The binder covers a surface of a bacterial flavodoxin-like domain-containing protein where a helix rich in aromatic and methionine side chains meets a tryptophan-bearing loop and a run of glycines. The binder itself is a helical minibinder of 63 residues. All structures are predicted, and the binding outcomes are computed from them rather than measured.

Target sequence: MRMIVVFYSFEGNTKLIAESIAEAIDADILELKPKKEMKSKGFMKYVWGGKAAMMKTKPELLAFENNPQDYDVLFIGTPVWAWTYTPPLNTFLSTCSLSNKKIALFCCHGGGKGKIFEKMQKALEGNQILGEIDFRDPLKKNTDTNIQRAKEWAKDITKTI

Starting binder sequence: QTFKEKVAELMKELGLEDKSDRVEEIFAKYSDAELESAAKELAGGGEPNKDEVEIIIKGVLSM

Predicted complex (target, then binder):
């Protein structure tokens, strides 16, 4: 079975987790990159990130090096903004017609995941959701433990297929 | 009414007082001038309304 980790990362938290997963299960990796990244310094990140996520904007993404449709298993990851997934992930989920795939979900947050996984599952109807896991500030808190937790979770997910 | 006072008042109205420590933790990283400037920018140069204050509360509590 071909496996890929698809993710967006703003400050590197989700990238750390995505890279750990891909290494643990020998999966390909695809970082979603908006053509215009949000430039928010300091407190403005909470303001503009929250607003963009709540408005459900769909930024244009750079071309993909790998086609997600070619894979059987997808690990999909995002930061949590305003208790939902980020605008680059919104573009991906709304334009990539995934069906009959096996999908595992992960997210990174500072204060809580809210209902992000229910929202992602709704956007991914027609696919089998294998599991979900969240991480709090993994670059700053319990980094080694969270790396191992991500790797073990990913291996456990691959045992279910 | 200051931006922080608007946040505290709206958190009471929304039943989020138990999360005030998280908001205070994040606000402590920035000057009052930075917080007021950000709220004013969201509001288009004026005073933020309740919906705009709520956007900031949700961003702070999740991100």
């Amino acid at each position: 079975m071909r496996m890929i980790v698809v993710f967006y990362s703003f400050e590197g938290n989700t990238k750390l987790i995505a890279e750990s997963i891909a290494e643990a299960i020998d999966a390909d990796i695809l970082e979603l990159k908006p053509k215009k990244e949000m430039k928010s310094k300091g407190f403005m990140k909470y303001v503009w990130g929250g607003k963009a996520a709540m408005m459900k904007t769909k930024p244009e993404l750079l071309a993909f090096e790998n086609n997600p449709q070619d894979y059987d298993v997808l690990f999909i990851g995002t930061p949590v903004w305003a208790w939902t997934y980020t605008p680059p992930l919104n573009t991906f989920l709304s334009t990539c017609s995934l069906s009959n795939k096996k999908i595992a979900l992960f997210c990174c947050h500072g204060g809580g995941k809210g209902k992000i996984f229910e929202k992602m599952q709704k956007a991914l109807e027609g696919n089998q959701i294998l599991g979900e896991i969240d991480f709090r500030d993994p670059l700053k808190k319990n980094t080694d433990t969270n790396i191992q937790r991500a790797k073990e979770w990913a291996k456990d997910i691959t045992k279910t297929i | 009414q200051t931006f922080k006072e608007k946040v505290a008042e709206l958190m009471k109205e929304l039943g989020l007082e138990d999360k005030s420590d998280r908001v205070e933790e994040i606000f402590a990283k920035y000057s009052d001038a930075e917080l007021e400037s950000a709220a004013k920018e969201l509001a288009g140069g004026g005073e933020p309304n309740k919906d705009e204050v709520e956007i900031i509360i949700k961003g702070v509590l999740s991100m």

In the starting model, binder Phe27, Tyr30, Leu35, Ala38, Ile56 and Val60 gather around target Phe43, while the end of the binder's fourth and last helix lies against the target loops containing Trp83 and Gly110. Each design is made from, and compared with, the template, meaning the best binder so far. All mutations are in the binder.

In summary, p.Arg22Tyr + p.Ser62Val is a large predicted setback. In the template, binder Arg22 in the second helix hydrogen-bonds to the backbone of target Gly110, and binder Ser62 in the fourth to that of target Ala82. Valine has no hydroxyl for such a bond, and tyrosine lacks arginine's flexible, charged end. The design cannot be placed reliably on the target, and either mutation could be responsible.

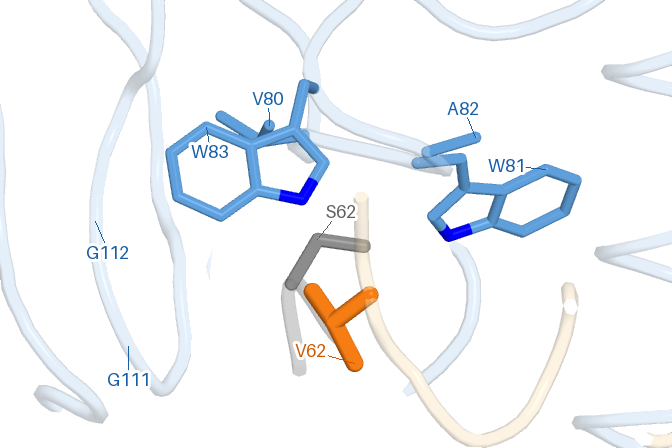
Binder p.Ser62Val, with the old side chain in gray, the new one in orange, and target residues including Ala82, Trp83 and Gly111 in blue. In every panel, a dashed line is a polar contact in that particular model; the description keeps to bonds found in a majority of the models.

In the presence of p.Ala38Val + p.Ser62Trp, predicted binding appears greatly diminished. Binder Val38, in the third helix, adds a contact with target Val47. Binder Trp62 reaches target Val80 and Gly112 but gives up the serine's hydrogen bonds to target Ala82, Gly110 and Gly111. The bulky indole may displace the binder's backbone from these loops, although its effect is not isolated.

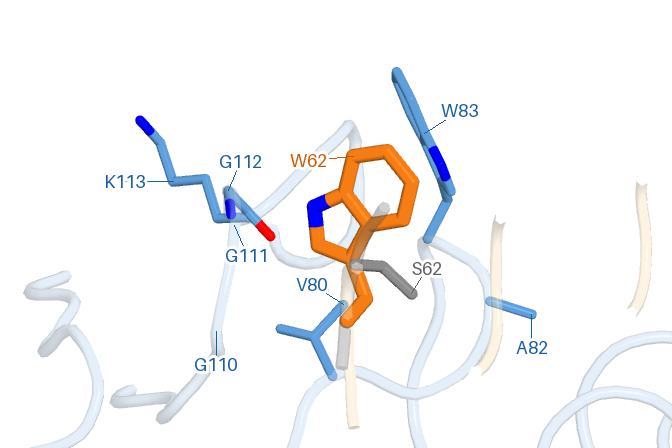
Binder p.Ser62Trp beside target Val80, Ala82, Trp83 and Gly110 to Lys113.

Binding after p.Tyr30Asn + p.Leu61Trp is predicted to be sharply reduced. Binder Tyr30, in a loop, rests against target Gly42, Phe43 and Tyr46, of which the smaller asparagine keeps only Phe43. Binder Trp61 stays on target Trp83 and adds Gly111. Lost aromatic packing is a plausible cause, but the added bulk at position 61 may also contribute.

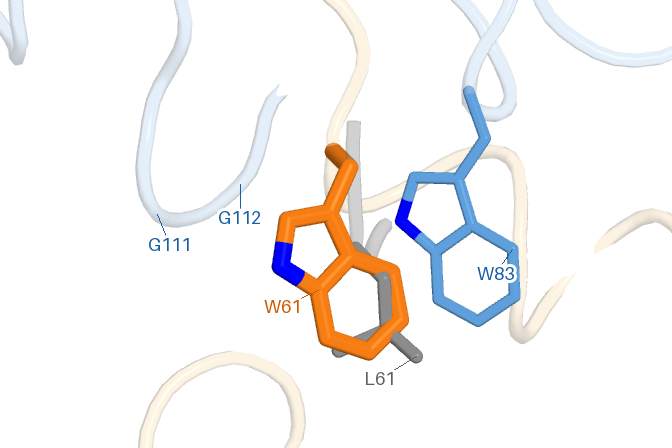
Binder p.Leu61Trp near target Trp83, Gly111 and Gly112, with the old binder superposed on the new pose.

Per the predictions, p.Lys6Leu + p.Lys58Arg appears to boost binding. Binder position 6, in the first helix, has no lasting target contact with either side chain. Binder Arg58 retains the lysine's packing against target Met54, Ala82 and Trp83 and adds a hydrogen bond to the Ala82 backbone, despite approaching the positive charge of target Lys119. That bond may explain the gain, though an indirect effect of binder Leu6 is possible. This design becomes the template.

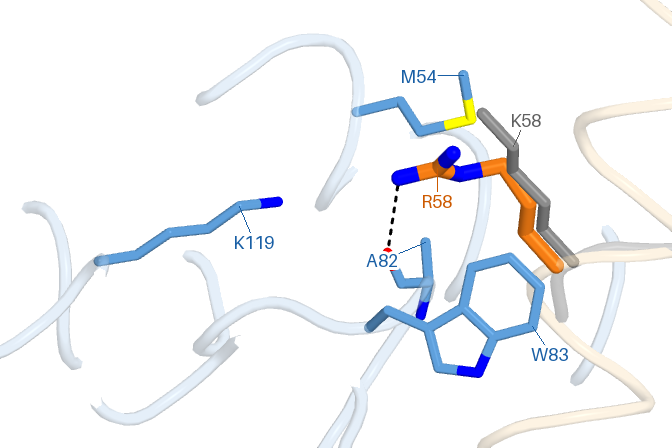
Binder p.Lys58Arg with target Met54, Ala82, Trp83 and Lys119.

The predicted consequence of p.Ala38Glu is weakened binding. The glutamate touches target Phe43 and Met44 as alanine does, while binder Glu41 loses its contact with target Met44. A carboxylate is probably costly to bury against these nonpolar side chains.

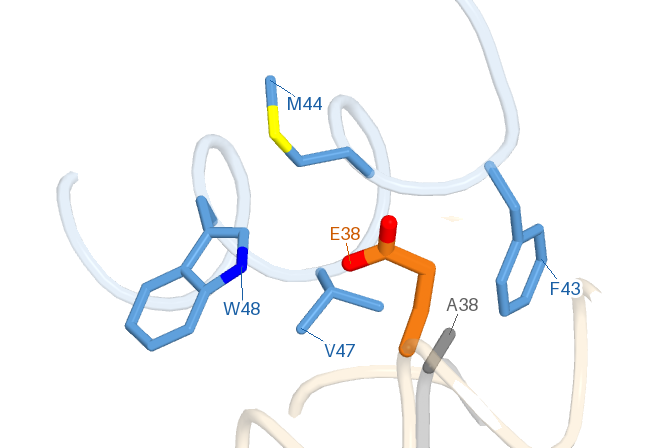
Binder p.Ala38Glu facing target Phe43, Met44, Val47 and Trp48.

The overall prediction for p.Leu42Val + p.Ser62Met is a severe setback. Valine shortens a third-helix side chain that meets target Val47, and methionine replaces the serine bonded to target Ala82 with a longer, nonpolar group. No dependable arrangement of the complex emerges. Crowding at binder position 62 is plausible, but the two effects cannot be separated.

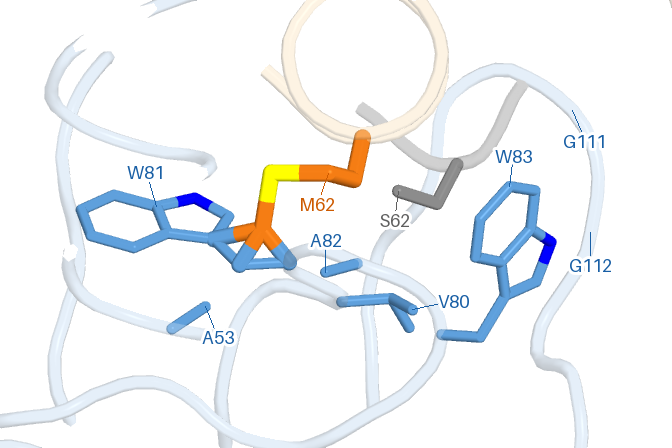
Binder p.Ser62Met among target Ala53, Val80 to Trp83, Gly111 and Gly112.

With p.Ile55Ala + p.Ser62Asp present, modelled binding appears much diminished. Binder Ile55, in the fourth helix, covers target Gly50, Lys51 and Met54 in the template, and alanine offers far less surface. Aspartate brings a charge to position 62 and cannot donate the hydroxyl's hydrogen bond. Either could matter, but the binder's placement is too uncertain to tell.

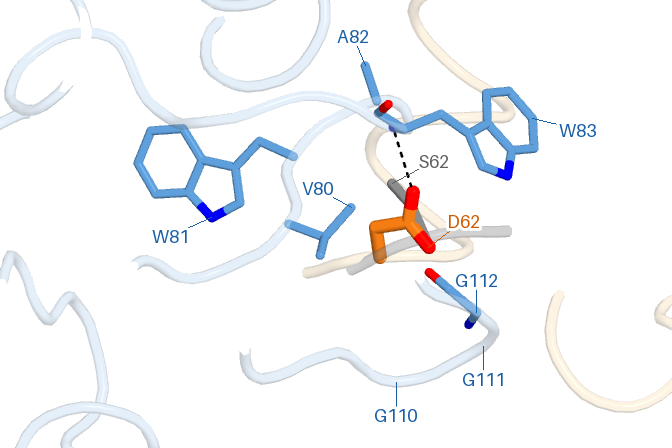
Binder p.Ser62Asp with target Val80 to Trp83 and Gly110 to Gly112.

After p.Arg58Trp, computed binding to the target is strongly reduced. Tryptophan keeps contact with target Trp83 but loses Met54 and Ala82, including the hydrogen bond. Binder Ser62 and Met63 also lose their backbone bonds to the target's glycine loop. This suggests that a slender, flexible side chain fits here, whereas a rigid ring unseats the binder's C-terminal end.

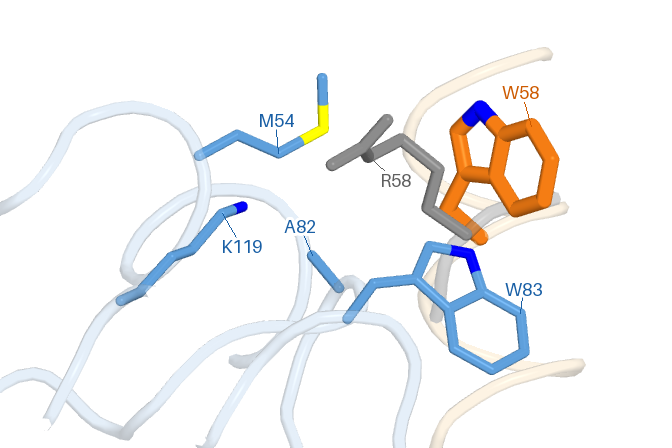
Binder p.Arg58Trp near target Met54, Ala82, Trp83 and Lys119.

According to the models, p.Leu35Phe + p.Leu42Val appears to compromise binding. Both third-helix positions keep their partners, target Phe43 and Val47 respectively, while binder Ala38 loses target Met44. These small contact changes do not clearly explain the decline or assign it to either mutation.

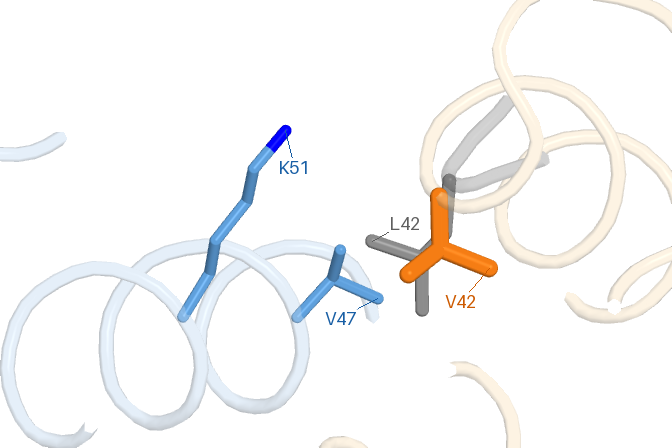
Binder p.Leu42Val beside target Val47 and Lys51.

The expected consequence of p.Gly59Gln is strengthened binding. Binder Gly59, in the fourth helix, only grazes target Tyr46 and Ala82. Glutamine lies against target Tyr46, Gly50 and Trp81 and hydrogen-bonds to the Ala82 backbone, while binder Ser62 gains contact with target Val80 and a bond to the Trp83 backbone. The new side chain seems to fill a gap between the target's helix and its tryptophan loop. The mutation joins the template.

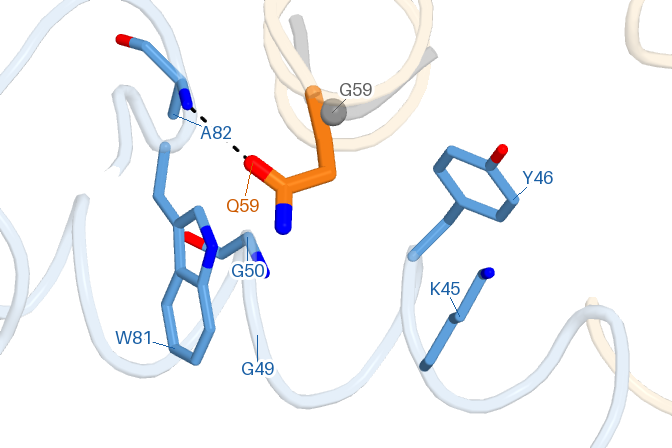
Binder p.Gly59Gln among target Lys45, Tyr46, Gly49, Gly50, Trp81 and Ala82.

In brief, p.Leu35Pro is a major predicted setback. Proline still touches target Phe43, but contacts shift elsewhere: some form, while binder Phe3, Ile26 and Ile55 lose target Phe43, Tyr46 and Gly50, respectively. Proline restricts the backbone and lacks an amide hydrogen, so it may distort the third helix and its packing with the others.

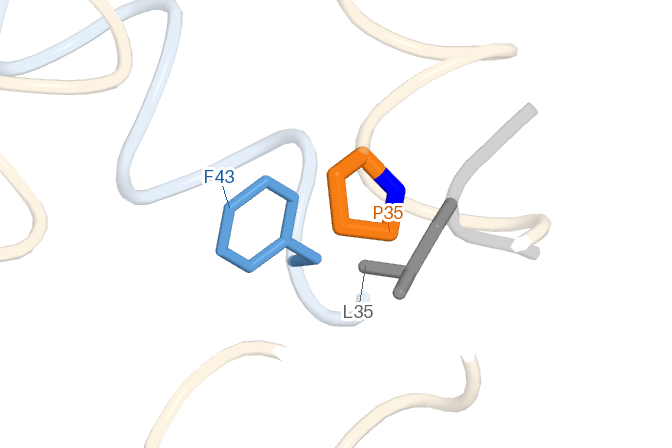
Binder p.Leu35Pro next to target Phe43.

In the presence of p.Gly46Lys + p.Ile55Tyr, predicted binding appears enhanced. Binder position 46, in a loop, makes no persistent target contact before or after. Binder Tyr55 meets target Gly50, Lys51 and Met54, as isoleucine does. Binder Leu42 gains target Trp48, and binder Gln59 gains target Gly49 and a bond to the Lys45 backbone, although binder Arg22 and Glu34 lose hydrogen bonds. The broader ring may seat the binder better, but neither mutation is tested alone. Both are carried into the template.

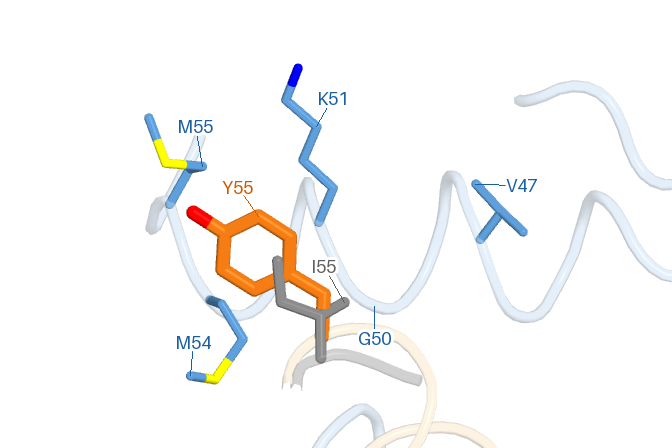
Binder p.Ile55Tyr facing target Val47, Gly50, Lys51, Met54 and Met55.

Binding after p.Ile56Glu is predicted to fall steeply. In the template, binder Ile56 projects from the fourth helix onto target Phe43 and Val47. With glutamate, the complex cannot be modelled with confidence, probably because a charge is poorly tolerated in this hydrophobic patch.

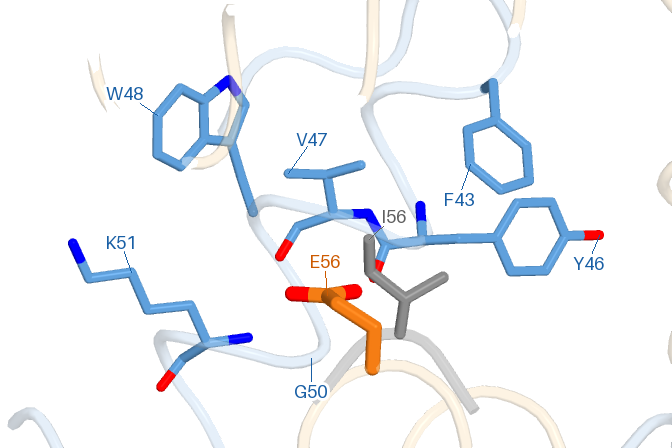
Binder p.Ile56Glu, superposed on the template's pose, near target Phe43, Tyr46, Val47 and Trp48.

Per the predictions, the reversion p.Gln59Gly appears to compromise binding. Glycine gives up the hydrogen bonds to target Lys45 and Ala82 and only brushes Tyr46 and Gly50. Binder Leu61 also loses its backbone bond to target Gly112. The result supports the view that glutamine usefully fills this space.

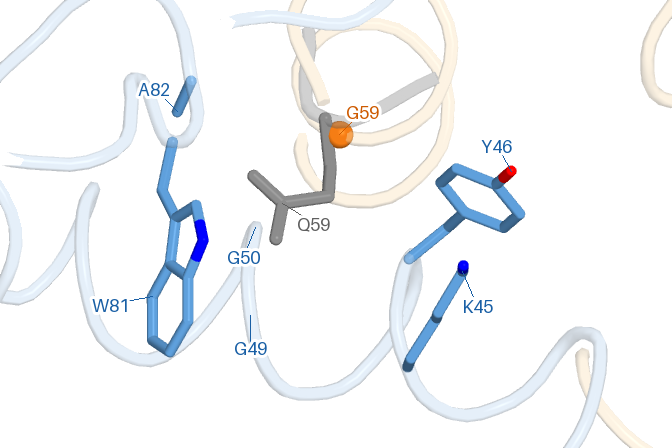
Binder p.Gln59Gly with target Lys45, Tyr46, Gly49, Gly50, Trp81 and Ala82.

The computed consequence of p.Leu61Thr is roughly preserved binding. Threonine trades leucine's packing against target Trp83 for a hydrogen bond to the same residue. Binder Ser62 gains target Trp81 but loses Ala82, and binder Gln59 loses its bond to target Lys45. Gains and losses may offset each other, and the template keeps leucine.

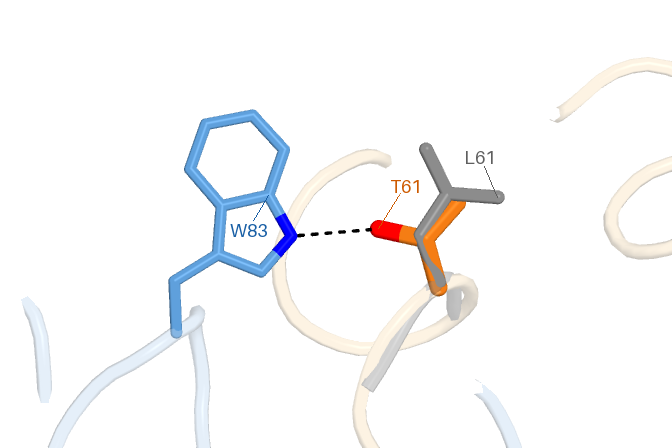
Binder p.Leu61Thr beside target Trp83.

Overall, p.Glu34Pro is a large predicted setback. Binder Glu34, in the third helix, has only marginal contact with target Gly42 and Phe43, yet the proline design finds no reliable position on the target. With so little direct contact to lose, a disturbed backbone next to target Phe43 is the likelier cause.

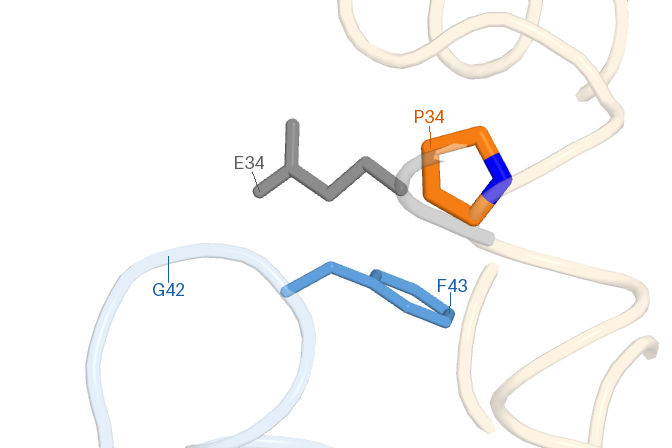
Binder p.Glu34Pro near target Gly42 and Phe43.

With p.Arg22Lys + p.Leu42Tyr in place, modelled binding appears severely diminished. In the template, binder Arg22 lies along target Gly110 and Gly111, and binder Leu42 meets target Val47, Trp48 and Lys51. Lysine keeps the charge but lacks the flat guanidinium group, and tyrosine may be too large for the leucine's site. The new complex is too uncertain to distinguish these explanations.

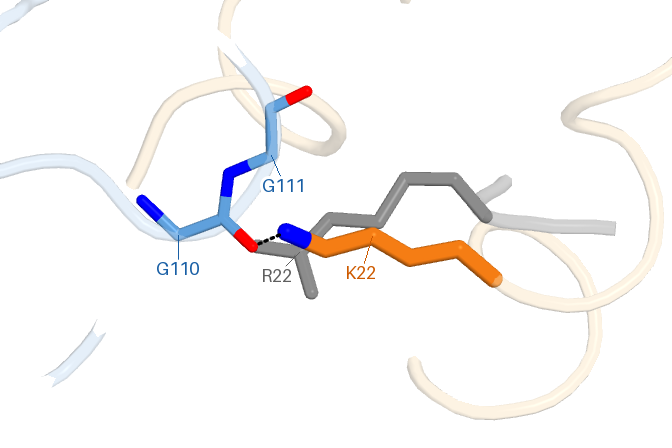
Binder p.Arg22Lys with target Gly110 and Gly111.

After p.Leu35Ile, predicted binding is essentially unchanged. Isoleucine maintains the contact with target Phe43, while binder Glu34 and Ala38 add contacts with target Phe43 and Met44, respectively, to no evident benefit. An aliphatic side chain of the same size seems to serve equally well, and the template is retained.

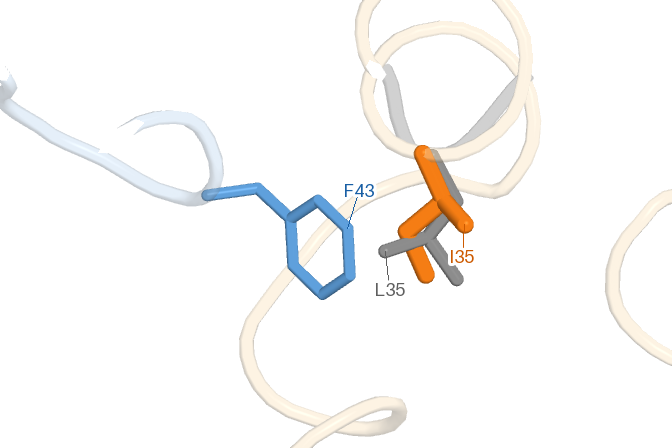
Binder p.Leu35Ile next to target Phe43.

According to the models, p.Gln59Asn appears to compromise binding. Asparagine still meets target Tyr46, Gly50 and Trp81 and bonds to Ala82, but it loses Gly49 and bonds to the backbone of Tyr46 instead of Lys45. Binder Leu61 loses its backbone bond to target Gly112. Being one methylene shorter, the side chain probably spans the gap less comfortably.

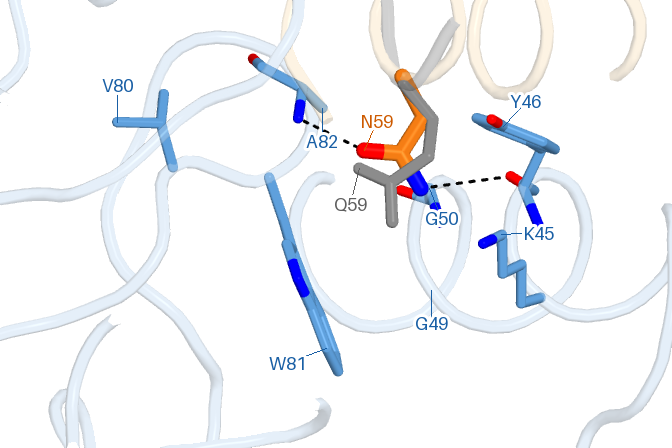
Binder p.Gln59Asn among target Lys45, Tyr46, Gly49, Gly50 and Val80 to Ala82.

The best design carries p.Lys6Leu + p.Gly46Lys + p.Ile55Tyr + p.Lys58Arg + p.Gly59Gln. Its interface is modelled with confidence, and its predicted binding is far better than that of the starting binder. Of these mutations, only p.Gly59Gln has its benefit shown in isolation.

Final binder sequence: QTFKELVAELMKELGLEDKSDRVEEIFAKYSDAELESAAKELAGGKEPNKDEVEYIIRQVLSM

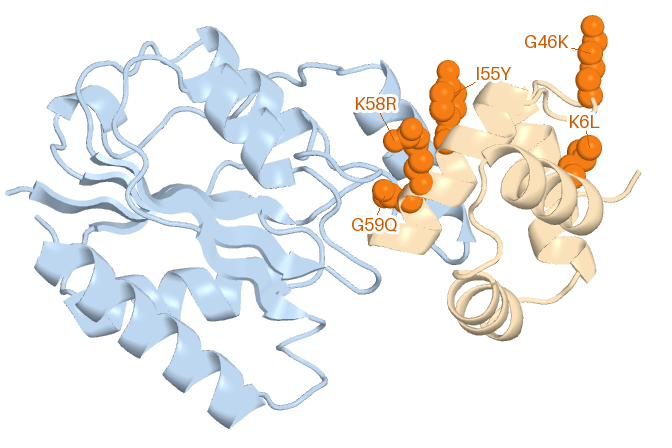
The final complex, with the target in pale blue, the binder in pale orange and the side chains that differ from the start as orange spheres.

The predictions favor a binder that surrounds target Phe43, Tyr46 and Val47 with nonpolar and aromatic side chains, here including binder Phe27, Tyr30, Ala38, Leu42, Ile56 and Val60, with leucine or isoleucine at position 35. They disfavor glutamate at binder positions 38 and 56, and proline at 34 and 35.

Along the binder's last helix, the predictions favor side chains that fit closely and can hydrogen-bond to the target's backbone. Glutamine at 59, which bridges the target's helix and tryptophan loop, is preferred to asparagine or glycine. Arginine at 58 is much preferred to tryptophan, tyrosine suits 55, and 61 accepts leucine or threonine. A small serine is the safest choice at 62, where the binder's backbone pairs with target Gly110 and Gly111: every design replacing it is predicted to bind far worse, although each also carries a second mutation.